# Mutating a minibinder against a SnoaL-like protein

The target was a SnoaL-like domain-containing protein from Gammaproteobacteria, possibly one domain of a longer chain. Its binding site consisted mainly of two helical stretches, with nearby loops and the end of the chain.

Target sequence: MDIEFAKNFSEEWIAAWNCHDIEQIISHYAAELEFTSPLIVARYADPDGTIYSREKLREYFLIGLTNNPALVFKLKQLLLGVNSLTLYYQNARGGETAECFEFNQNNKVIRSVSCYSF

Starting binder, 67 residues: MNIYEIFAKFSPETRARLTEEYNALSVYQQIEFQRLLDELVERAGGENLTPYDGEALRLIREVAASQ

Predicted structure:
């Protein structure tokens, strides 16, 4: 994983969320992807917990922003992997999230897995 | 239908309280509450939930008090 890209992605992604800028947030994602989160299970009563398109992901993120207008993330650590990275950050619930991202050749997210402190 | 759309079927005051308290729950607690709320919606018949304001608030507070 290119370190300069990873640093820029982490700063842009966190800033986009903290600005509540849905278009800037979703611009990081490929049109087809796999986004898995226990919040999807809770929000939709969907045990698969996975969204497969950017259009549905945009709707999901917008629900979160609309229903939590005070949402702010605080980045704690950036971890690098193979064509992947993990953002470890303080979430809007008083806990932590580890969010792993995998990228395609155009530097768009094609897979993401979110894990939450209990 | 997402859980915030279910909250909108309660009175405005209850909707606001459920949203605030739900957002403060851990992810595990949110999943547990979602299951309980679905059972309540099924019993109520699903359209107007204002008669169940008190029950919904009691349920989320019981979940929040659990581990």

The structures and binding outcomes here were all computed, and none was measured. Each design was built on, and compared with, the best one so far, called the working design. Mutations are always in the binder.

## Lysine in place of Ile3, glutamine in place of Tyr4

With these mutations, the binder was predicted to bind far less readily. Ile3 had shared a backbone hydrogen bond with target Arg43, while Tyr4 lay against target Arg43, Ile63 and Asn67. The variant could not be placed reliably. Losing the ring or putting a positive charge near Arg43 could each have hurt. Both were discarded.

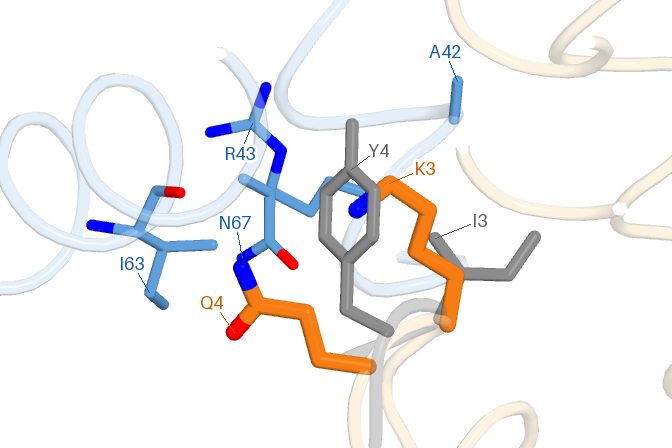
Lys3 and Gln4 laid onto the earlier pose near target Ala42, Arg43, Ile63 and Asn67, with old side chains gray, new ones orange and target residues blue. These views use one predicted model apiece and draw its polar contacts as dashes; the text follows the consensus of the predictions, so the two can differ.

## Phenylalanine in place of Tyr22

For the Phe22 variant, predicted binding strength grew, and it became the working design. Either ring, in the second helix, only grazed target Ala42 and Arg43, although binder Ile3 now packed against Arg43. Removing the hydroxyl may have let the binder settle differently, but the contacts explained little.

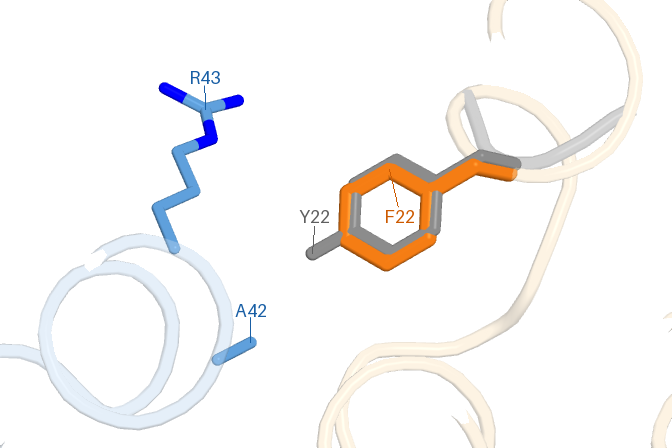
Phenylalanine in place of Tyr22, beside target Ala42 and Arg43.

## Aspartate in place of Asn2, arginine in place of Gln34

This pair was predicted to bind more tightly and was carried forward. Asn2, in the opening loop, had rested on target Tyr44 and Ile63. Asp2 formed a salt bridge with target Arg43 and a hydrogen bond to Tyr44.

In the third helix, Arg34 kept the glutamine's packing on target Ala42 and Ala45, reached Tyr44 and hydrogen-bonded to the Arg43 backbone. Both additions made chemical sense, so neither could take sole credit.

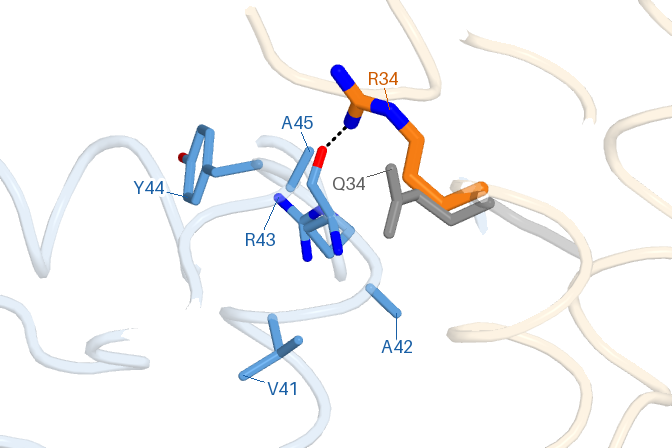
Arginine in place of Gln34, along target Val41 to Ala45.

## Glutamate in place of Asp2, phenylalanine in place of Arg34

The predicted outlook here was strongly negative, and the pair was dropped. Glu2 retained the charge but lost the salt bridge and hydrogen bond, lying against target Tyr44 and Ile63. Its extra carbon may have misplaced the carboxylate. Phe34 packed on target Arg43, Tyr44 and Ala45, but its ring could not replace arginine's hydrogen bond.

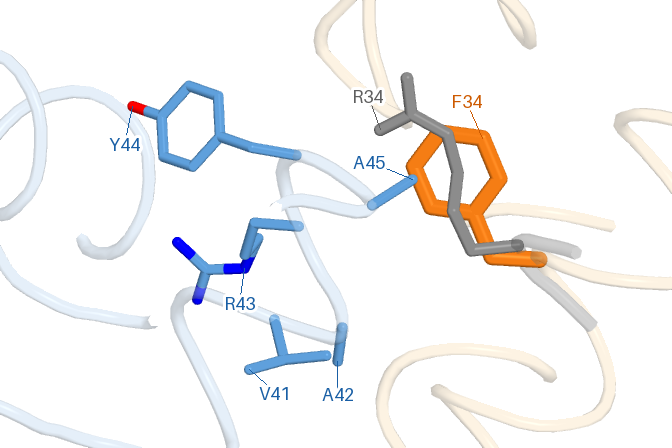
Phenylalanine in place of Arg34, along target Val41 to Ala45.

## Glutamine in place of Asp2, alanine in place of Ile3, leucine in place of Val27

When these were introduced, predicted binding declined sharply, and none was kept. No dependable pose emerged. The mutations removed the charge paired with target Arg43, trimmed a side chain packed against it, and enlarged one nestled against target Pro38, Leu39 and Tyr116. Any of these could have contributed.

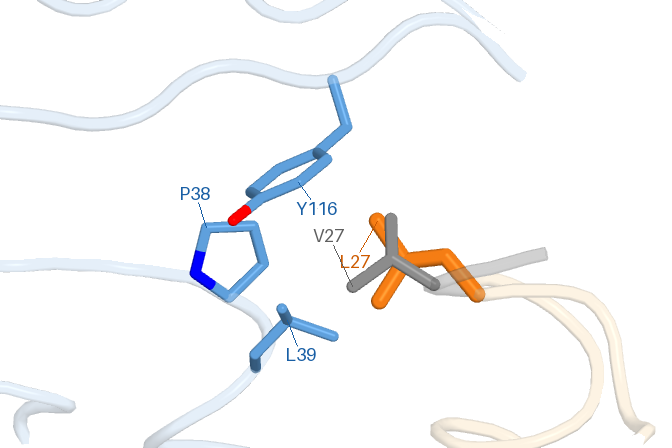
Leucine in place of Val27, with target Pro38, Leu39 and Tyr116.

## Valine in place of Glu5, tyrosine in place of Phe22, methionine in place of Arg34

Against the working design, this variant lost heavily on predicted affinity and was set aside. Val5 removed a like charge near target Glu59 but made no stable contact. Tyr22 hydrogen-bonded to the backbone of target Ala42. Met34 preserved arginine's packing without its bond to the target Arg43 backbone. The apparent gains evidently did not offset giving up Phe22 and Arg34 together.

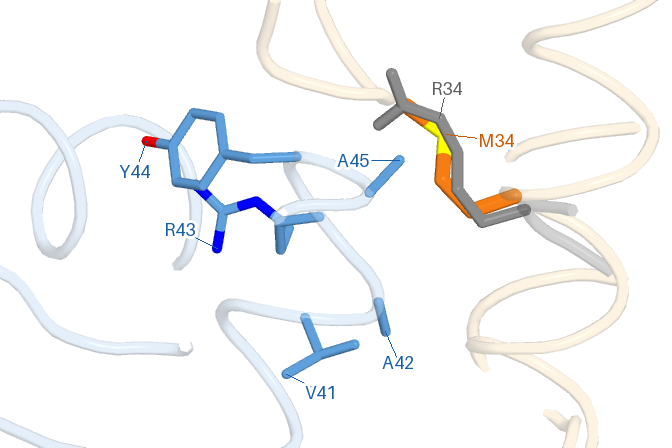
Methionine in place of Arg34, along target Val41 to Ala45.

## Phenylalanine in place of Tyr28

With Phe28, the binder was expected to bind about as before, so the working design stood. Both rings packed against target Phe118, suggesting that the hydroxyl contributed little to this aromatic contact.

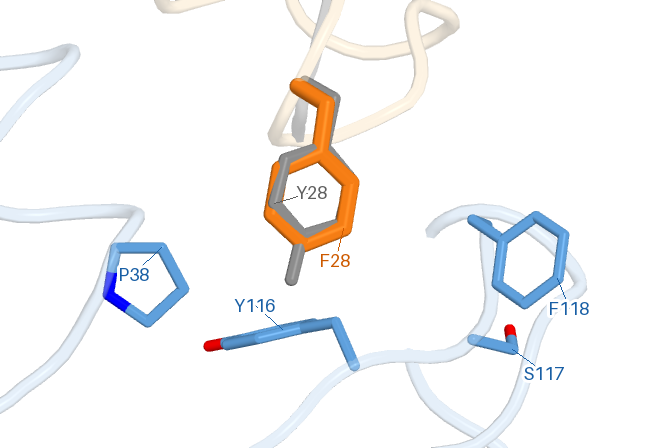
Phenylalanine in place of Tyr28, near target Pro38, Tyr116, Ser117 and Phe118.

## Isoleucine in place of Asp2, glutamine in place of Ser26, valine in place of Arg34

For this variant, computed binding strength shrank greatly, and it was discarded. Ile2 offered only packing on target Tyr44 and Ile63. Gln26 lost the serine's faint loop contact with target Arg93, and the short Val34 reached only target Ala42. Losing both polar links to target Arg43 seemed the likeliest cause.

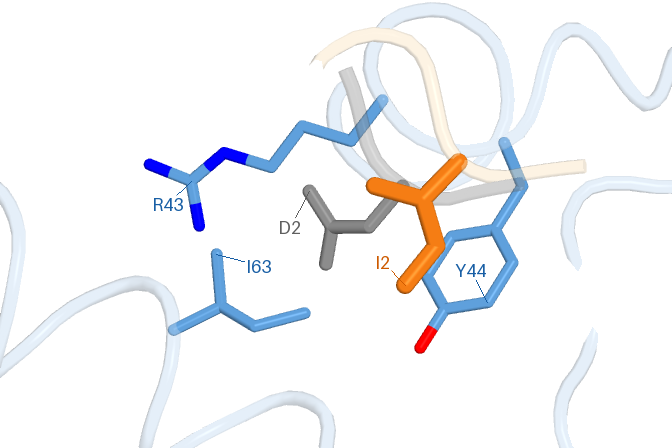
Isoleucine in place of Asp2, with target Arg43, Tyr44 and Ile63.

## Phenylalanine in place of Ile3, glutamine in place of Tyr4, tyrosine in place of Phe22

This combination was predicted to bind much more loosely and was not kept. Phe3 maintained isoleucine's backbone bond and packing with target Arg43, and Tyr22 remained peripheral. Gln4 merely brushed Arg43, giving up the tyrosine's contacts with target Ile63 and Asn67. Binder Asn23 also lost its bond to the Asn67 backbone. The missing ring was a natural suspect, though restoring Tyr22 probably cost something too.

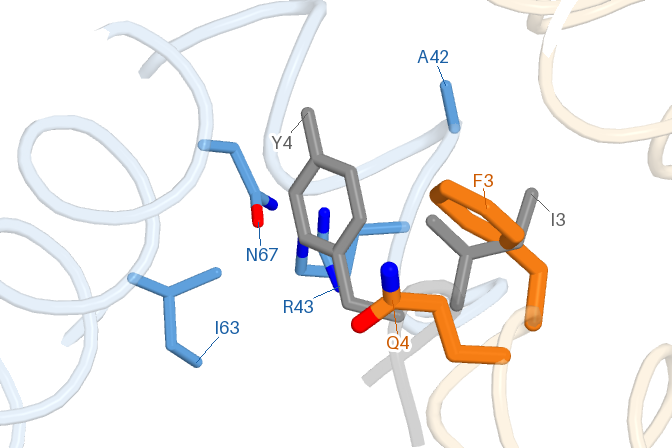
Phe3 and Gln4 replacing Ile3 and Tyr4, near target Ala42, Arg43, Ile63 and Asn67.

## Valine in place of Asp2, glutamine in place of Asn23

The modelled outlook was much poorer, so both were dropped. Val2 touched target Arg43, Tyr44 and Ile63 but had no charge for a salt bridge. Asn23 had hydrogen-bonded to the backbone of target Asn67, whereas the longer Gln23 only skimmed that area. Each mutation thus removed a polar link.

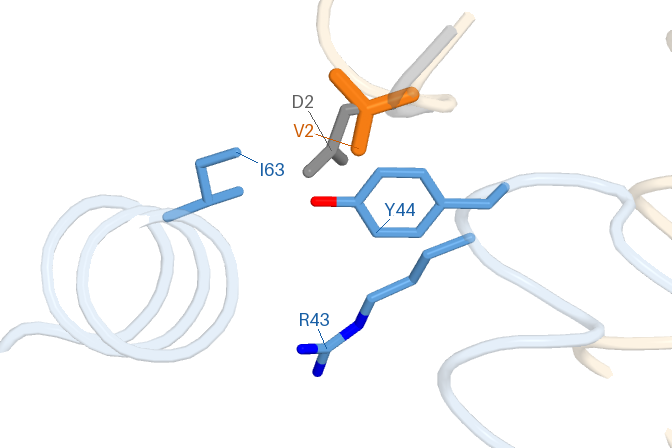
Valine in place of Asp2, with target Arg43, Tyr44 and Ile63.

## Histidine in place of Asp2, leucine in place of Gln30

When this pair went in, predicted binding fell steeply, and the working design stayed. His2 packed on target Arg43, Tyr44 and Ile63 without aspartate's polar bonds. Leu30, in the third helix, exchanged a hydrogen bond to target Arg93 for packing on Leu39 and Arg93. Binder Tyr4, Val27 and Tyr28 also lost contacts, so leucine's own effect was unclear.

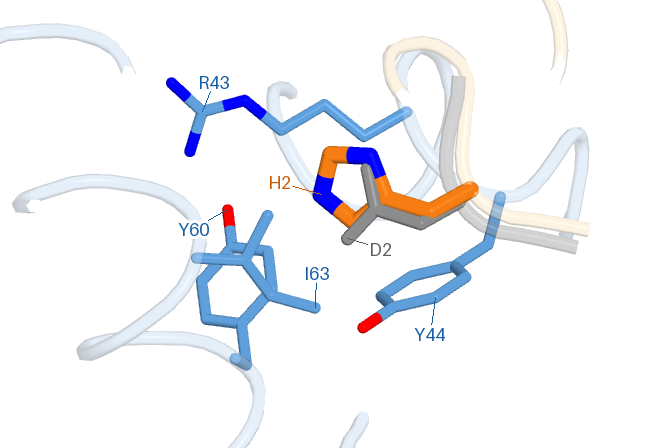
Histidine in place of Asp2, with target Arg43, Tyr44, Tyr60 and Ile63.

## Valine in place of Ile31

Against the working design, Val31 lost on predicted affinity and was rejected. Isoleucine had touched target Pro38, Val41 and Ala42. Valine, one carbon smaller, no longer reached Pro38, and binder Tyr28 lost contact with target Phe118. The larger side chain probably filled this nonpolar patch better.

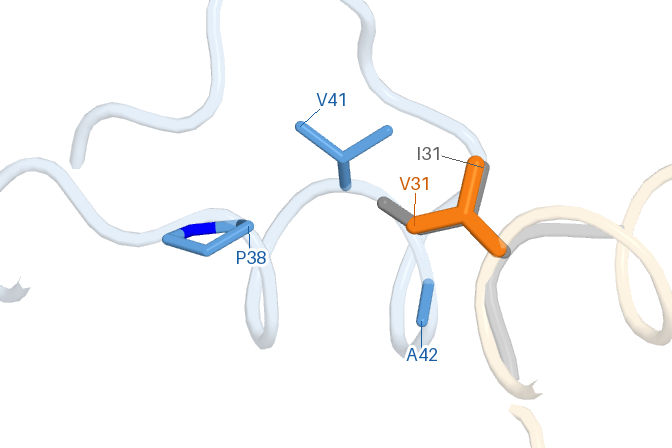
Valine in place of Ile31, with target Pro38, Val41 and Ala42.

## Valine in place of Met1

With Val1, the binder was predicted to bind about as readily, and the mutation was not adopted. Either residue only grazed target Arg43 and Tyr44, consistent with a chain end that mattered little.

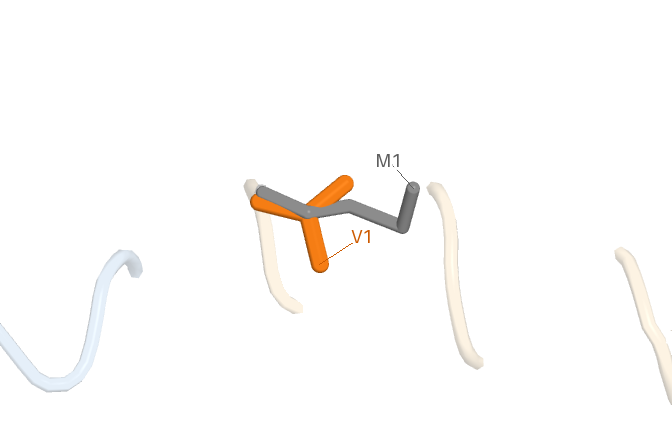
Valine in place of Met1, with no target residue close enough to draw.

## Threonine in place of Asp2

For the Thr2 variant, predicted binding strength shrank sharply, so aspartate stayed. Threonine packed on target Tyr44 but lost the hydrogen bond to it and all contact with Arg43. Made alone, this mutation showed that position 2 mattered in its own right, probably through the salt bridge.

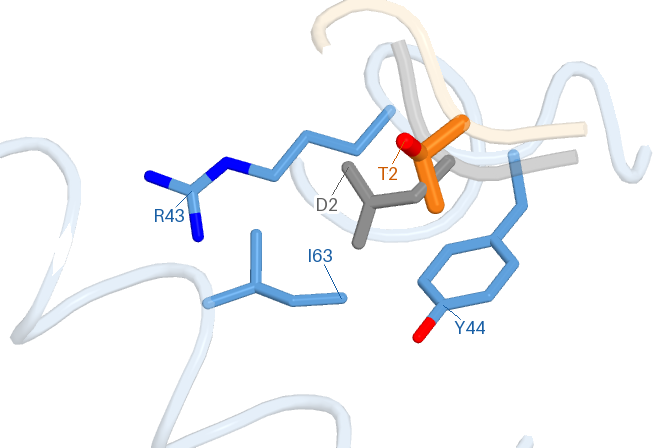
Threonine in place of Asp2, with target Arg43, Tyr44 and Ile63.

## Valine in place of Met1, phenylalanine in place of Tyr28 and of Gln30

This trio was predicted to bind more tightly and became the working design. Val1 stayed peripheral, and Phe28 still lay against target Phe118. Phe30 gave up glutamine's hydrogen bond to target Arg93 and packed against Pro38, Leu39, Ala42, Arg93 and Tyr116. Binder Phe22 also settled onto target Leu39 and Ala42, while Asp2 lost its bond to Tyr44 but kept the salt bridge.

Since Val1 and Phe28 had each been neutral alone, Phe30 was the likely source of the gain, its broad ring suiting this largely nonpolar surface.

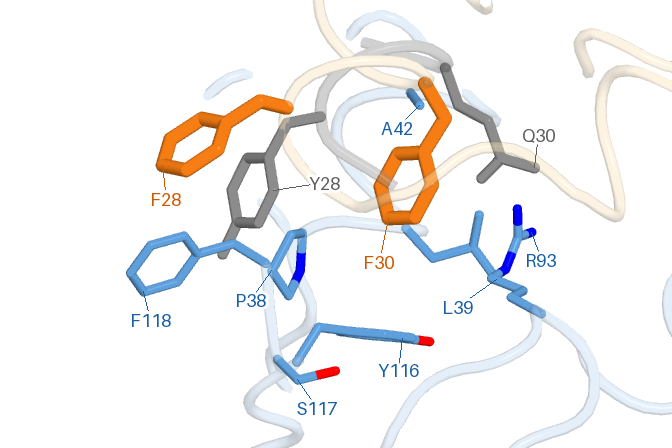
Phe30 and Phe28 replacing Gln30 and Tyr28, with target Pro38, Leu39, Ala42, Arg93 and Tyr116 to Phe118.

## Serine in place of Asp2

The predicted outlook for Ser2 was strongly negative, and it was discarded. Serine touched only target Tyr44, abandoning the salt bridge and packing with Arg43. As with threonine, a small polar side chain apparently could not stand in for a carboxylate.

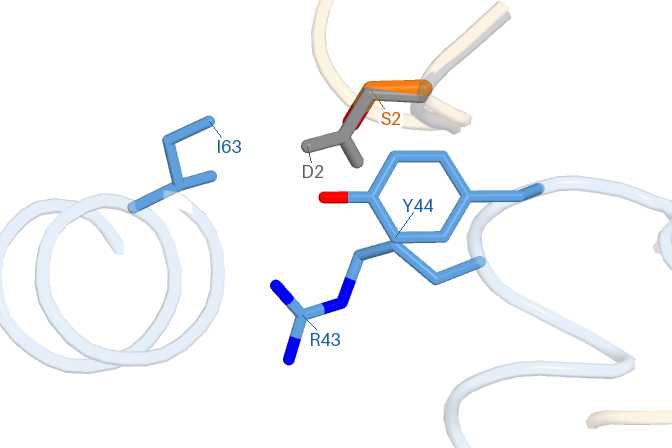
Serine in place of Asp2, with target Arg43, Tyr44 and Ile63.

## Phenylalanine in place of Leu25, glutamine in place of Arg34

When these were introduced, predicted binding declined greatly, and neither was kept. Leu25, in a loop, had made a backbone hydrogen bond to target Arg93, and Arg34 had bonded to the backbone of target Ala42 and Arg43. The variant had no trustworthy pose. Glutamine had been tolerated at position 34 earlier, so the bulkier loop residue may have shared the blame.

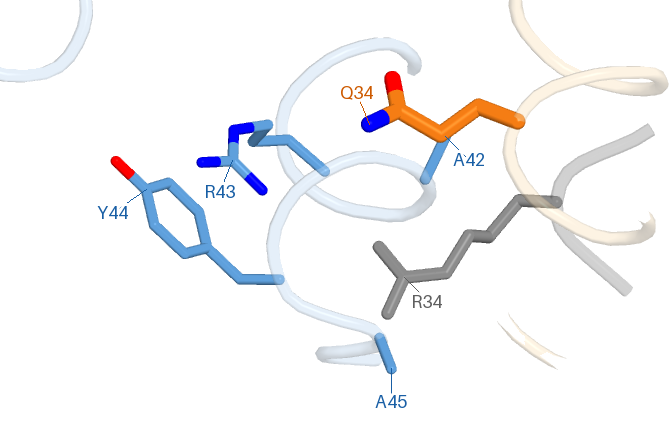
Glutamine in place of Arg34, along target Ala42 to Ala45.

## What the target wanted from a binder

The best design carried Val1, Asp2, Phe22, Phe28, Phe30 and Arg34. It had a confidently modelled interface and was predicted to bind far better than the starting binder.

Final sequence: VDIYEIFAKFSPETRARLTEEFNALSVFQFIEFRRLLDELVERAGGENLTPYDGEALRLIREVAASQ

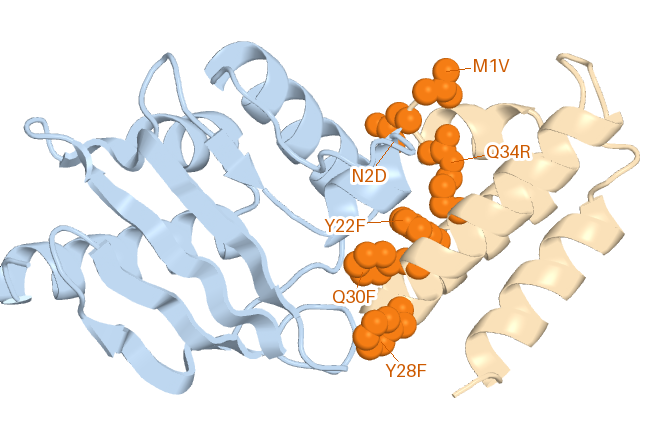
The final complex, with the target pale blue, the binder pale orange and side chains that differ from the start as orange spheres.

Around target Arg43, the predictions favored a short acidic side chain at binder position 2, supported by the backbone bond from Ile3 and the ring of Tyr4. They also favored Arg34, long enough to donate hydrogen bonds to the target backbone, and Asn23 beside target Asn67. Positions 3, 4, 23 and 34 were never changed alone, so those preferences were less certain.

Around target Pro38, Leu39, Ala42 and Tyr116, the predictions favored nonpolar packing from Phe22, Phe30, Val27 and Ile31, though Val27 was never tested alone either. Either aromatic ring served at position 28, and position 1 accepted methionine or valine.

The clearest things to avoid were replacing Asp2, shortening Ile31 and putting the hydroxyl back at position 22. Every design that gave up Tyr4 or Arg34 was also predicted to bind far more weakly.